# Nanobody design against ferrous iron transport protein A

The target is ferrous iron transport protein A from Planctomycetota: MHRRPPPALIDHVHGDKLIALDRVPPGQSVQIARLVGCPEHVRRLEEMGLRPGVVVHVVRHGRPCIVRSGSSRLCFRCSDLLGVLVHNCPVANE

The starting nanobody, numbered sequentially like the target: QVQLQESGGGLVQAGGSLRLSCTASGRTSSILSMGWFRQAPGKEREFVATVIFIGGITDYADSVKGRFTISRDNAKNTVYLQMNSLKPEDTAVYYCAADPFGISRLSSDYDYWGQGTQVTVSS

Structure prediction before any mutation:
């Protein structure tokens, strides 16, 4: 069954799935679709630059989890990234 | 490995209500979302409702919006589907599904499935 496109979740024609950033394999670049969680946590992630539409590159998972946004490296507890949902369509990896 | 068990199905008159439950067991700490799909005889499996565990965000098929409510018991690995104002077209086998990676309306995106519970709505 194809999903009806909800306005905020489907920016790509071939994928309805949103993936938690914590589950994206290292080495991939992905676009943030939405943030979920308590409002204070969501605000903190946005203040660090994790906003819908932003492309991030997953450097590694672990302690800490490291992602790259542009030239910036951002370090997180991996639990922080469970509330960052990305489109299931990697942006150019190479 | 995650095992899902549905319960709560049965026969109900149109306009009635029914609550389904789905309990996850096994390696449940990795599950990020759970949801319900249904399949009527001769039809493809269709999306009904999902909830993502972080933040409790829900999503519903248009055909059930306003009538069905998905919820999660925070103390258990259990999700519920409260079905109100049931119609004969809601008759189907209802399946619970779980996903360790994210959330989706597409049945092929779910890794774990229950065996299904029959819901029959008589006119």
């Amino acid at each position: 069954m194809h999903r009806r496109p909800p306005p905020a979740l489907i920016d790509h024609v071939h994928g309805d799935k949103l993936i938690a950033l914590d589950r994206v394999p290292p080495g991939q670049s992905v676009q943030i679709a939405r943030l979920v969680g308590c409002p204070e946590h969501v605000r903190r992630l946005e203040e660090m630059g994790l906003r819908p539409g932003v492309v991030v590159h997953v450097v590694r998972h672990g302690r800490p989890c490291i992602v790259r946004s542009g030239s910036s490296r951002l370090c997180f507890r991996c639990s922080d990234l469970l509330g960052v949902l990305v489109h299931n369509c990697p942006v150019a990896n190479e | 490995q995650v095992q899902l068990q549905e319960s709560g199905g049965g026969l109900v008159q149109a306009g009635g209500s029914l609550r389904l439950s789905c309990t996850a067991s096994g390696r449940t700490s990795s599950i990020l979302s759970m949801g319900w799909f249904r399949q009527a005889p001769g039809k493809e499996r269709e999306f009904v409702a999902t909830v993502i565990f972080i933040g409790g965000i829900t999503d519903y098929a248009d055909s059930v919006k306003g009538r069905f409510t998905i919820s999660r018991d925070n103390a258990k690995n259990t999700v519920y589907l409260q079905m109100n104002s049931l119609k004969p077209e809601d008759t189907a086998v209802y399946y619970c599904a779980a996903d360790p990676f994210g959330i989706s309306r597409l049945s092929s995106d779910y890794d774990y499935w229950g065996q299904g519970t029959q819901v029959t709505v008589s006119s």

All structures and binding effects here are computed inferences, not laboratory observations.

## CDR3 and CDR1, facing target K17 to R23

Round 1. Would I103F+S107G bind any differently from the starting design, our first template?

Prediction: No, essentially no differently. In CDR3, F103 packs against target L18 and pairs with its backbone through a hydrogen bond, just as isoleucine does. Position 107 has no steady contact either way. The pose shifts, costing contacts with target L82 and L85, and the template stays.

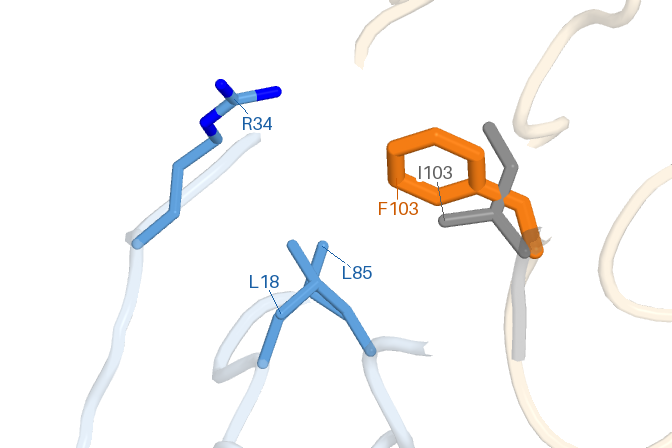
I103F near target L18, R34 and L85, with the old side chain gray, the new one orange and target residues blue. Only one of the repeated predictions is pictured each time, with dashes for its possible hydrogen bonds; the discussion ignores those that don't recur across predictions.

Round 2. Quick check on I103K+L106I: gain, loss, or wash?

Prediction: A large loss. The variant has no reliable pose. Position 106 has no steady contact to lose, so the likelier culprit is a charged lysine where I103 rests on the hydrophobic target L18.

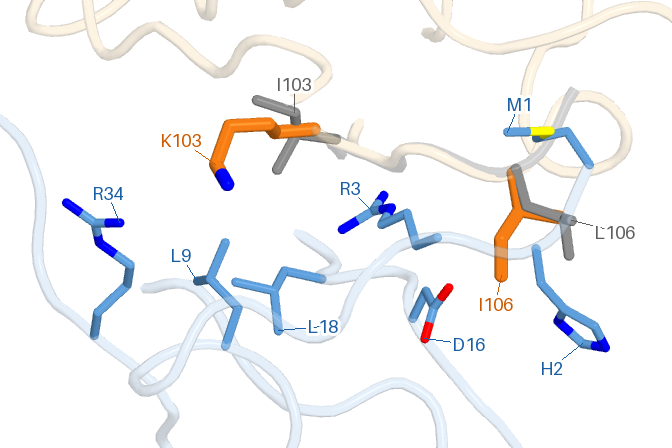
I103K+L106I overlaid on the template's pose, near target D16, L18 and R34.

Round 3. Up, down, or flat: what does S30R+S104D do to binding?

Prediction: Far down. No convincing pose emerges. In the template, the backbone of S30 in CDR1 hydrogen-bonds to target R23, and S104 lies against target K17. Arginine might repel R23, while aspartate could be costly to shield from water. Either may be responsible.

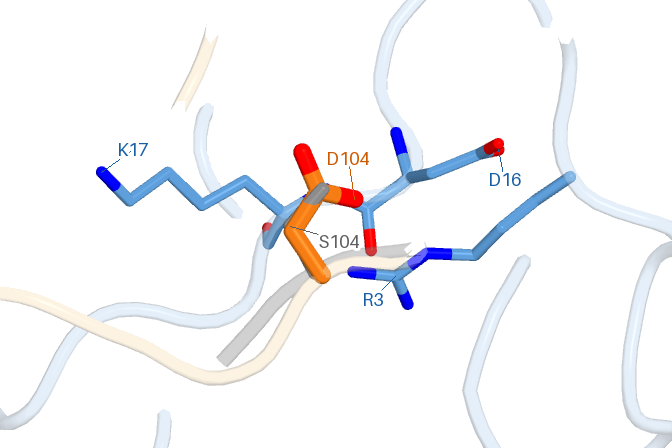
S104D overlaid on the template's pose, near target D16 and K17.

Round 4. Is it true that G102Q+R105E would leave binding unaffected?

Prediction: No, it drops sharply. The variant cannot be placed with confidence. G102 skims target K17, L18, I19 and A20, where a side chain may not fit. R105 has no steady contact, though reversing its charge could also matter.

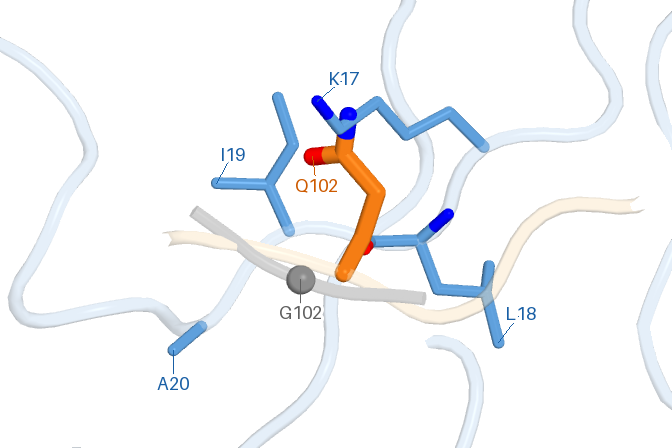
G102Q overlaid on the template's pose, beside target K17 through A20.

Round 5. With S30N+G102Y, would the complex be more or less stable?

Prediction: Much less stable. Again the pose is uncertain. Asparagine could in principle keep position 30's backbone bond to target R23, so suspicion falls on the bulky tyrosine crowding the target strand.

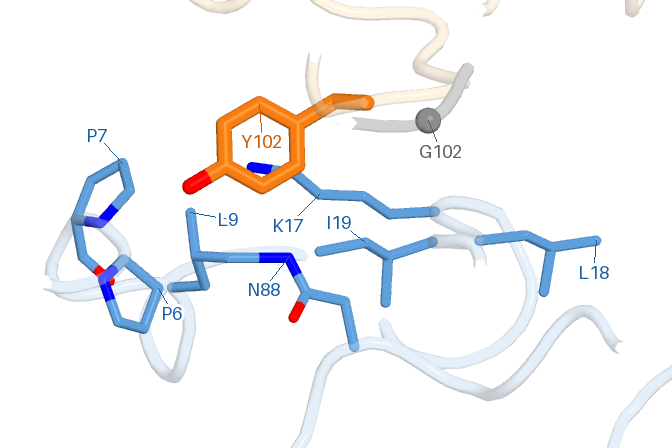
G102Y near target K17, L18 and I19.

Round 6. Would L32M+F101Q bind any differently from the template?

Prediction: No, about the same. Methionine, also hydrophobic, takes over L32's packing against target R23 and L82. Q101 keeps the backbone pairing with target A20 and trades phenylalanine's contact with R23 for a hydrogen bond to target K17. The template stays.

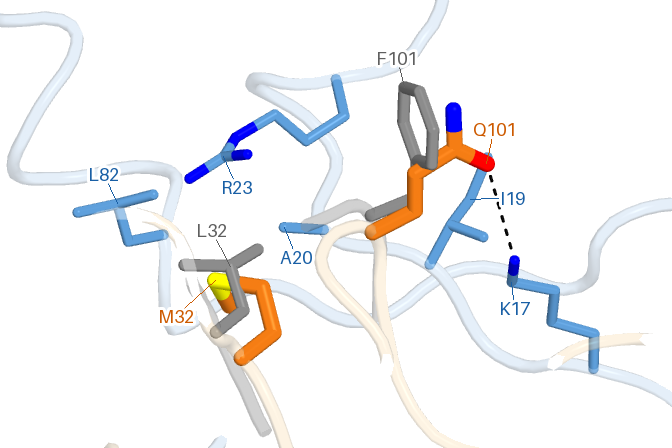
L32M+F101Q among target K17, A20, R23 and L82.

## CDR2 and CDR3, across both sides of the site

Round 7. Quick check on I54S+L106V: gain, loss, or wash?

Prediction: A wash. I54 in CDR2 covers target V36 and L82, whereas the small serine only grazes L82. Position 106 still has no steady partner. The pose shifts: binder I103 loses its backbone bond, while F101 reaches target I10 and H12, perhaps compensating. Neither replacement is kept.

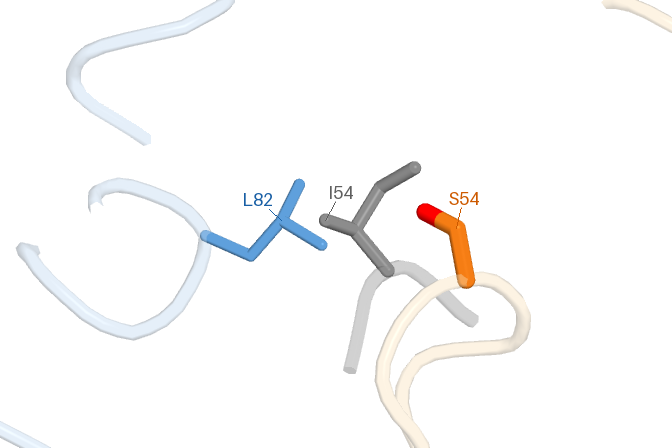
I54S beside target L82, with the old binder overlaid on the new pose.

Round 8. Up, down, or flat: what does F101T+L106R do to binding?

Prediction: Up. T101 retains the backbone pairing with target A20, and its polar side chain adds a hydrogen bond to target K17. R106 reaches the backbone of target G15, which leucine did not, although binder D109 loses its backbone bond to K17. Q101 also bonded to K17 without an overall gain, so that bond may be only part of the story. Both replacements enter the template.

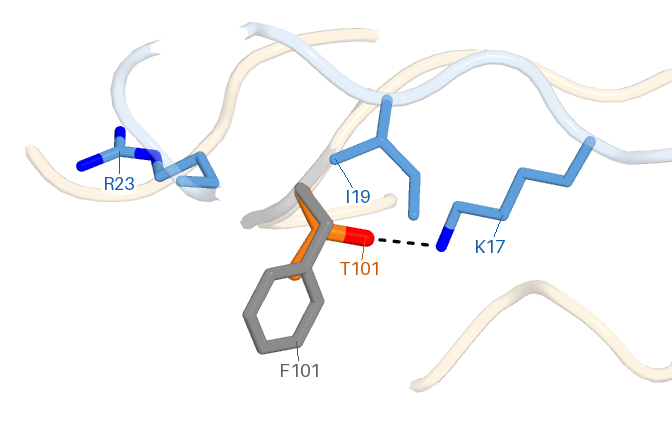
F101T near target K17, I19 and R23.

Round 9. Is it true that I57V+P100T would leave binding unaffected?

Prediction: No, it rises. V57 in CDR2 still sits against target V36, and the backbone at 100 still bonds to target R23. These unchanged contacts don't explain the gain, though removing proline's ring might let CDR3 settle more comfortably. Both replacements are carried forward.

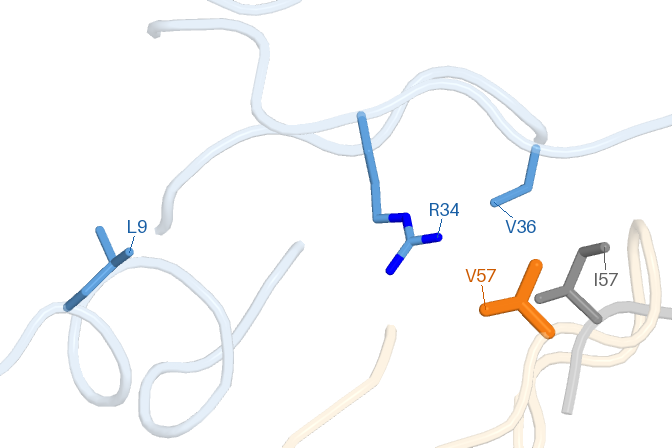
I57V near target L9, R34 and V36.

## CDR3 and its neighbors, around target K17 and R23

Round 10. With T101F+R106L, would the complex be more or less stable?

Prediction: Much less stable. This undoes round 8. In the current template, T101 both touches target R23 and bonds to target K17, and phenylalanine manages only the former. Position 106 makes just glancing contacts with either residue. The lost K17 bond is a plausible contributor, but the two reversions are not separated.

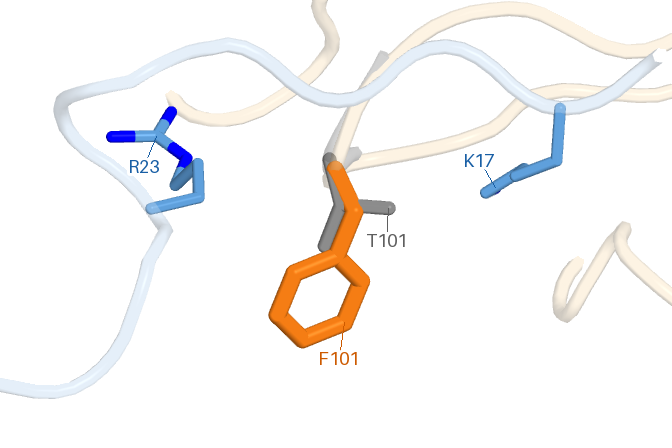
T101F beside target K17 and R23.

Round 11. Would G55A+T100S bind any differently from the template?

Prediction: Yes, more weakly. S100 preserves the backbone bond to target R23, while position 55 in CDR2 goes from brushing target G37 to brushing L82. The pose shifts, and binder I103 stops packing on target L18. A new salt bridge from binder R106 to target D16 evidently doesn't compensate.

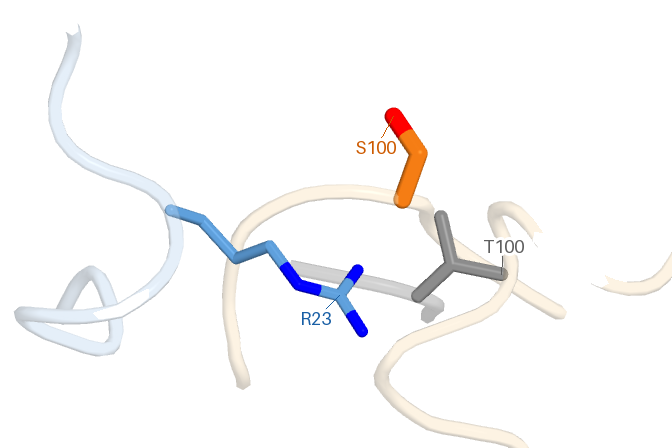
T100S beside target R23.

Round 12. Quick check on L32K+T101F: gain, loss, or wash?

Prediction: A large loss. No trustworthy pose appears. Lysine puts a positive charge where L32 leans on the positive target R23, and phenylalanine lacks T101's hydroxyl for bonding to target K17. Both could contribute.

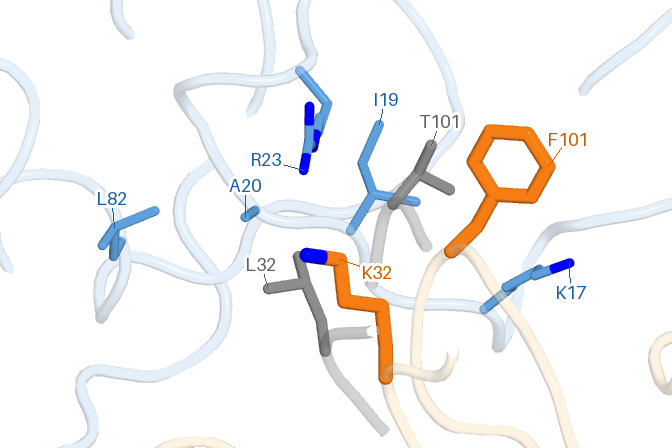
L32K+T101F near target K17, A20, R23 and L82.

Round 13. Up, down, or flat: what does S104D+D109S do to binding?

Prediction: Far down. Both positions still touch target K17, and S109 adds a backbone bond to it, but D104 forms no salt bridge there. The pose shifts, separating binder V57 from target V36 and binder I103 from target L18. Moving the negative charge along CDR3 may disturb how the loop sits.

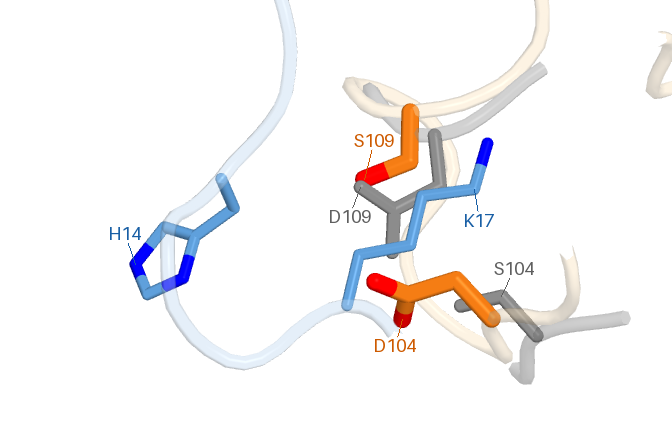
S104D+D109S near target H14 and K17, with the old binder overlaid on the new pose.

Round 14. Is it true that L32K+I103F would leave binding unaffected?

Prediction: No, it drops. F103 keeps both kinds of contact with target L18. K32 touches target A20 and forms a salt bridge with target D22, but sits close to the like-charged R23. The pose shifts, and binder I52 leaves target L85. Since I103F was tolerated in round 1, lysine is the likelier cause.

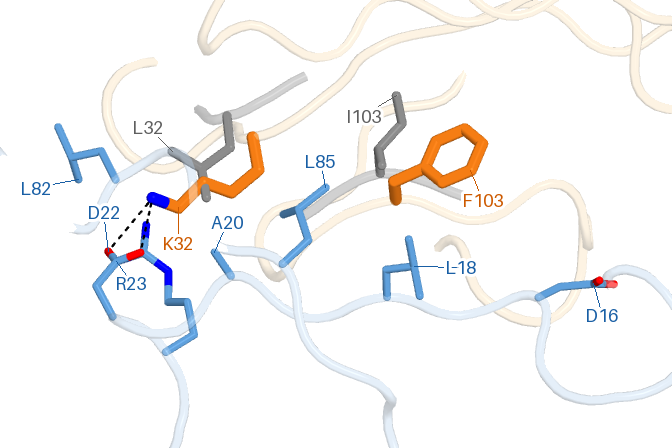
L32K+I103F near target L18, D22, R23 and L85.

Round 15. With G102E+R105Y, would the complex be more or less stable?

Prediction: Much less stable. The nanobody adopts a different pose, with the backbone of E102 bonding to target R73, away from the strand that glycine skims. Y105, like arginine, has no steady contact. Every variant with a side chain at 102 has fared badly, suggesting a lack of room, though each carries a second replacement.

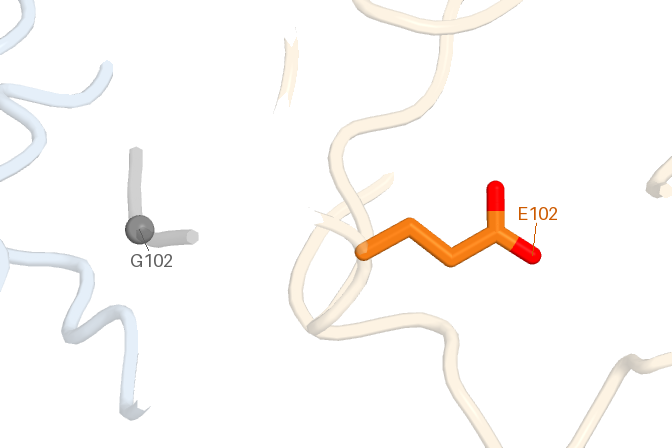
G102E, with the old binder overlaid on the new pose and no target residue close enough to draw.

Round 16. Would T100R+D109Q bind any differently from the template?

Prediction: Yes, more weakly. R100 keeps the backbone bond to target R23, and Q109 adds one to target K17 while still lying against it. The pose shifts, moving binder I103 from target L18 to I10. Adding positive charge and removing negative charge probably suits this basic patch poorly.

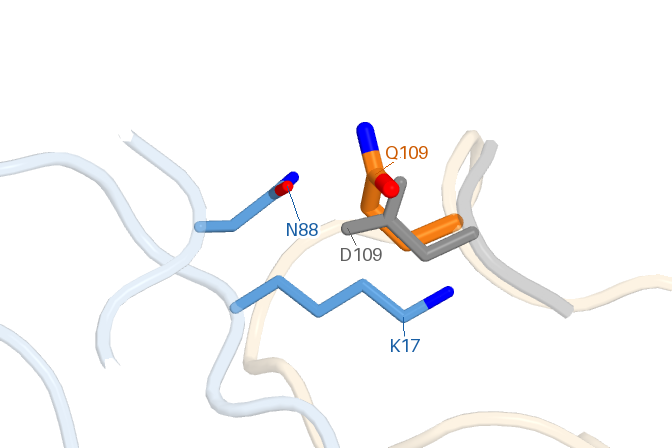
D109Q near target K17 and N88.

Round 17. Quick check on L32V+D99R: gain, loss, or wash?

Prediction: A large loss. The pose is unresolved. D99 in CDR3 forms a salt bridge with target K17, which arginine would likely turn into repulsion. The shorter valine may also reach target R23 less well than leucine.

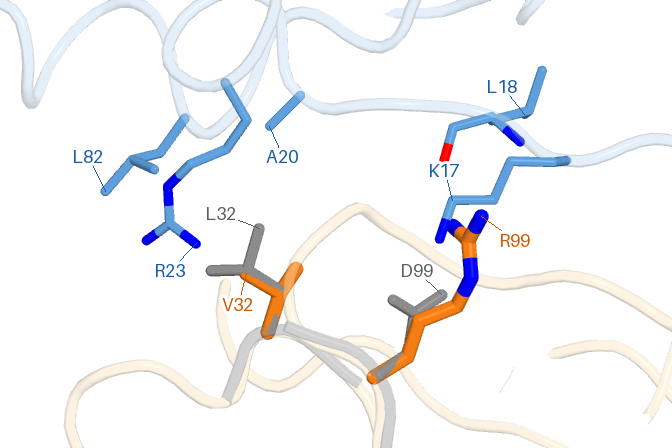
L32V+D99R overlaid on the template's pose, near target K17, R23 and L82.

## CDR2, against target V36, L82 and L85

Round 18. Up, down, or flat: what does I54V+D59Q do to binding?

Prediction: Flat. Valine is one carbon smaller than isoleucine but covers the same target residues, V36 and L82. Position 59 has no steady contact before or after. Binder I103 loses its packing on target L18 at no apparent cost. The template stays.

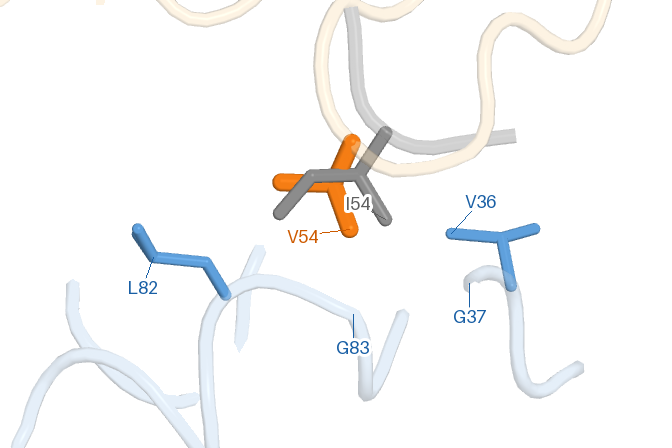
I54V near target V36, G37, L82 and G83.

Round 19. Is it true that M34T+I52L would leave binding unaffected?

Prediction: No, it rises. L52 packs against target L85 as isoleucine does, and position 34 in CDR1 has no steady contact either way. Binder I103 again stops packing on target L18, so the contacts don't explain the gain. A subtly better fit at 52 or altered loop support at 34 is possible. Both replacements are kept.

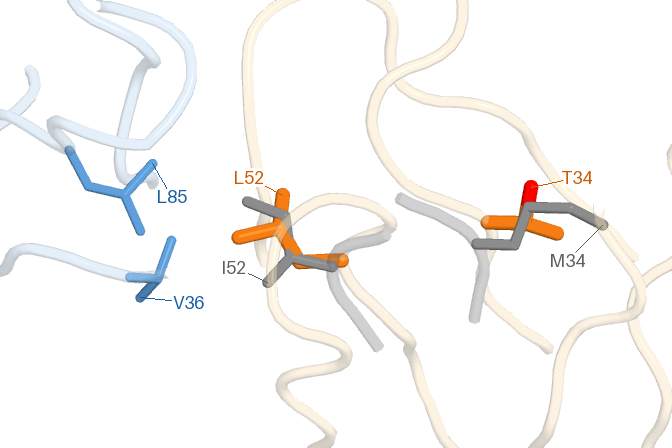
M34T+I52L, with target V36 and L85 shown.

## What this target wants

The best design carries M34T+I52L+I57V+P100T+F101T+L106R. It is predicted to bind far better than the starting nanobody, with moderate confidence in the modelled interface.

Its sequence: QVQLQESGGGLVQAGGSLRLSCTASGRTSSILSTGWFRQAPGKEREFVATVLFIGGVTDYADSVKGRFTISRDNAKNTVYLQMNSLKPEDTAVYYCAADTTGISRRSSDYDYWGQGTQVTVSS

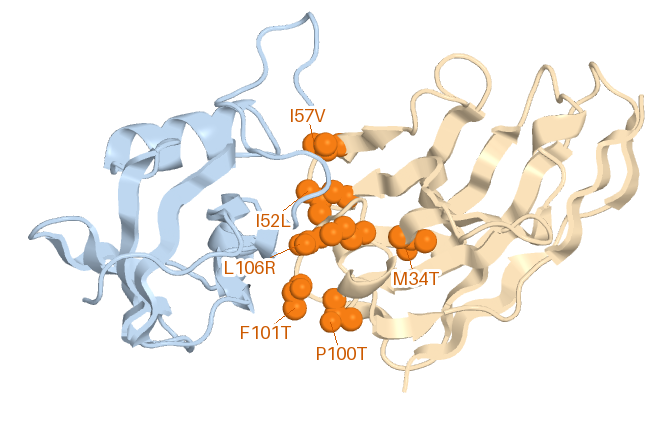
The final complex, with the target pale blue, the binder pale orange and side chains that differ from the start as orange spheres.

The predictions favor a CDR3 that lies along the target's strand, with binder positions 101 and 103 pairing backbone to backbone with target A20 and L18. They favor glycine between them at 102, and a hydrophobic residue at 103, even though its packing on L18 seems dispensable.

Around target K17, they favor binder D99 for the salt bridge, T101 for a hydrogen bond, and S104 and D109 alongside. R106 accompanies T101 in the best design, but has no steady contact there. Target R23 takes hydrogen bonds from the binder's backbone at S30 and T100, and packs against leucine or methionine at 32.

In CDR2, the predictions favor medium-sized aliphatic side chains: binder L52 on target L85, I54 or V54 on target V36 and L82, and V57 on V36. Position 54 appears forgiving, since a serine variant also holds level.

They argue against a side chain at binder position 102, aspartate at 104, a return to phenylalanine at 101, and positive charge at 30, 32, 99, 100 or 103. Because every replacement comes paired with another, each of these preferences remains an inference.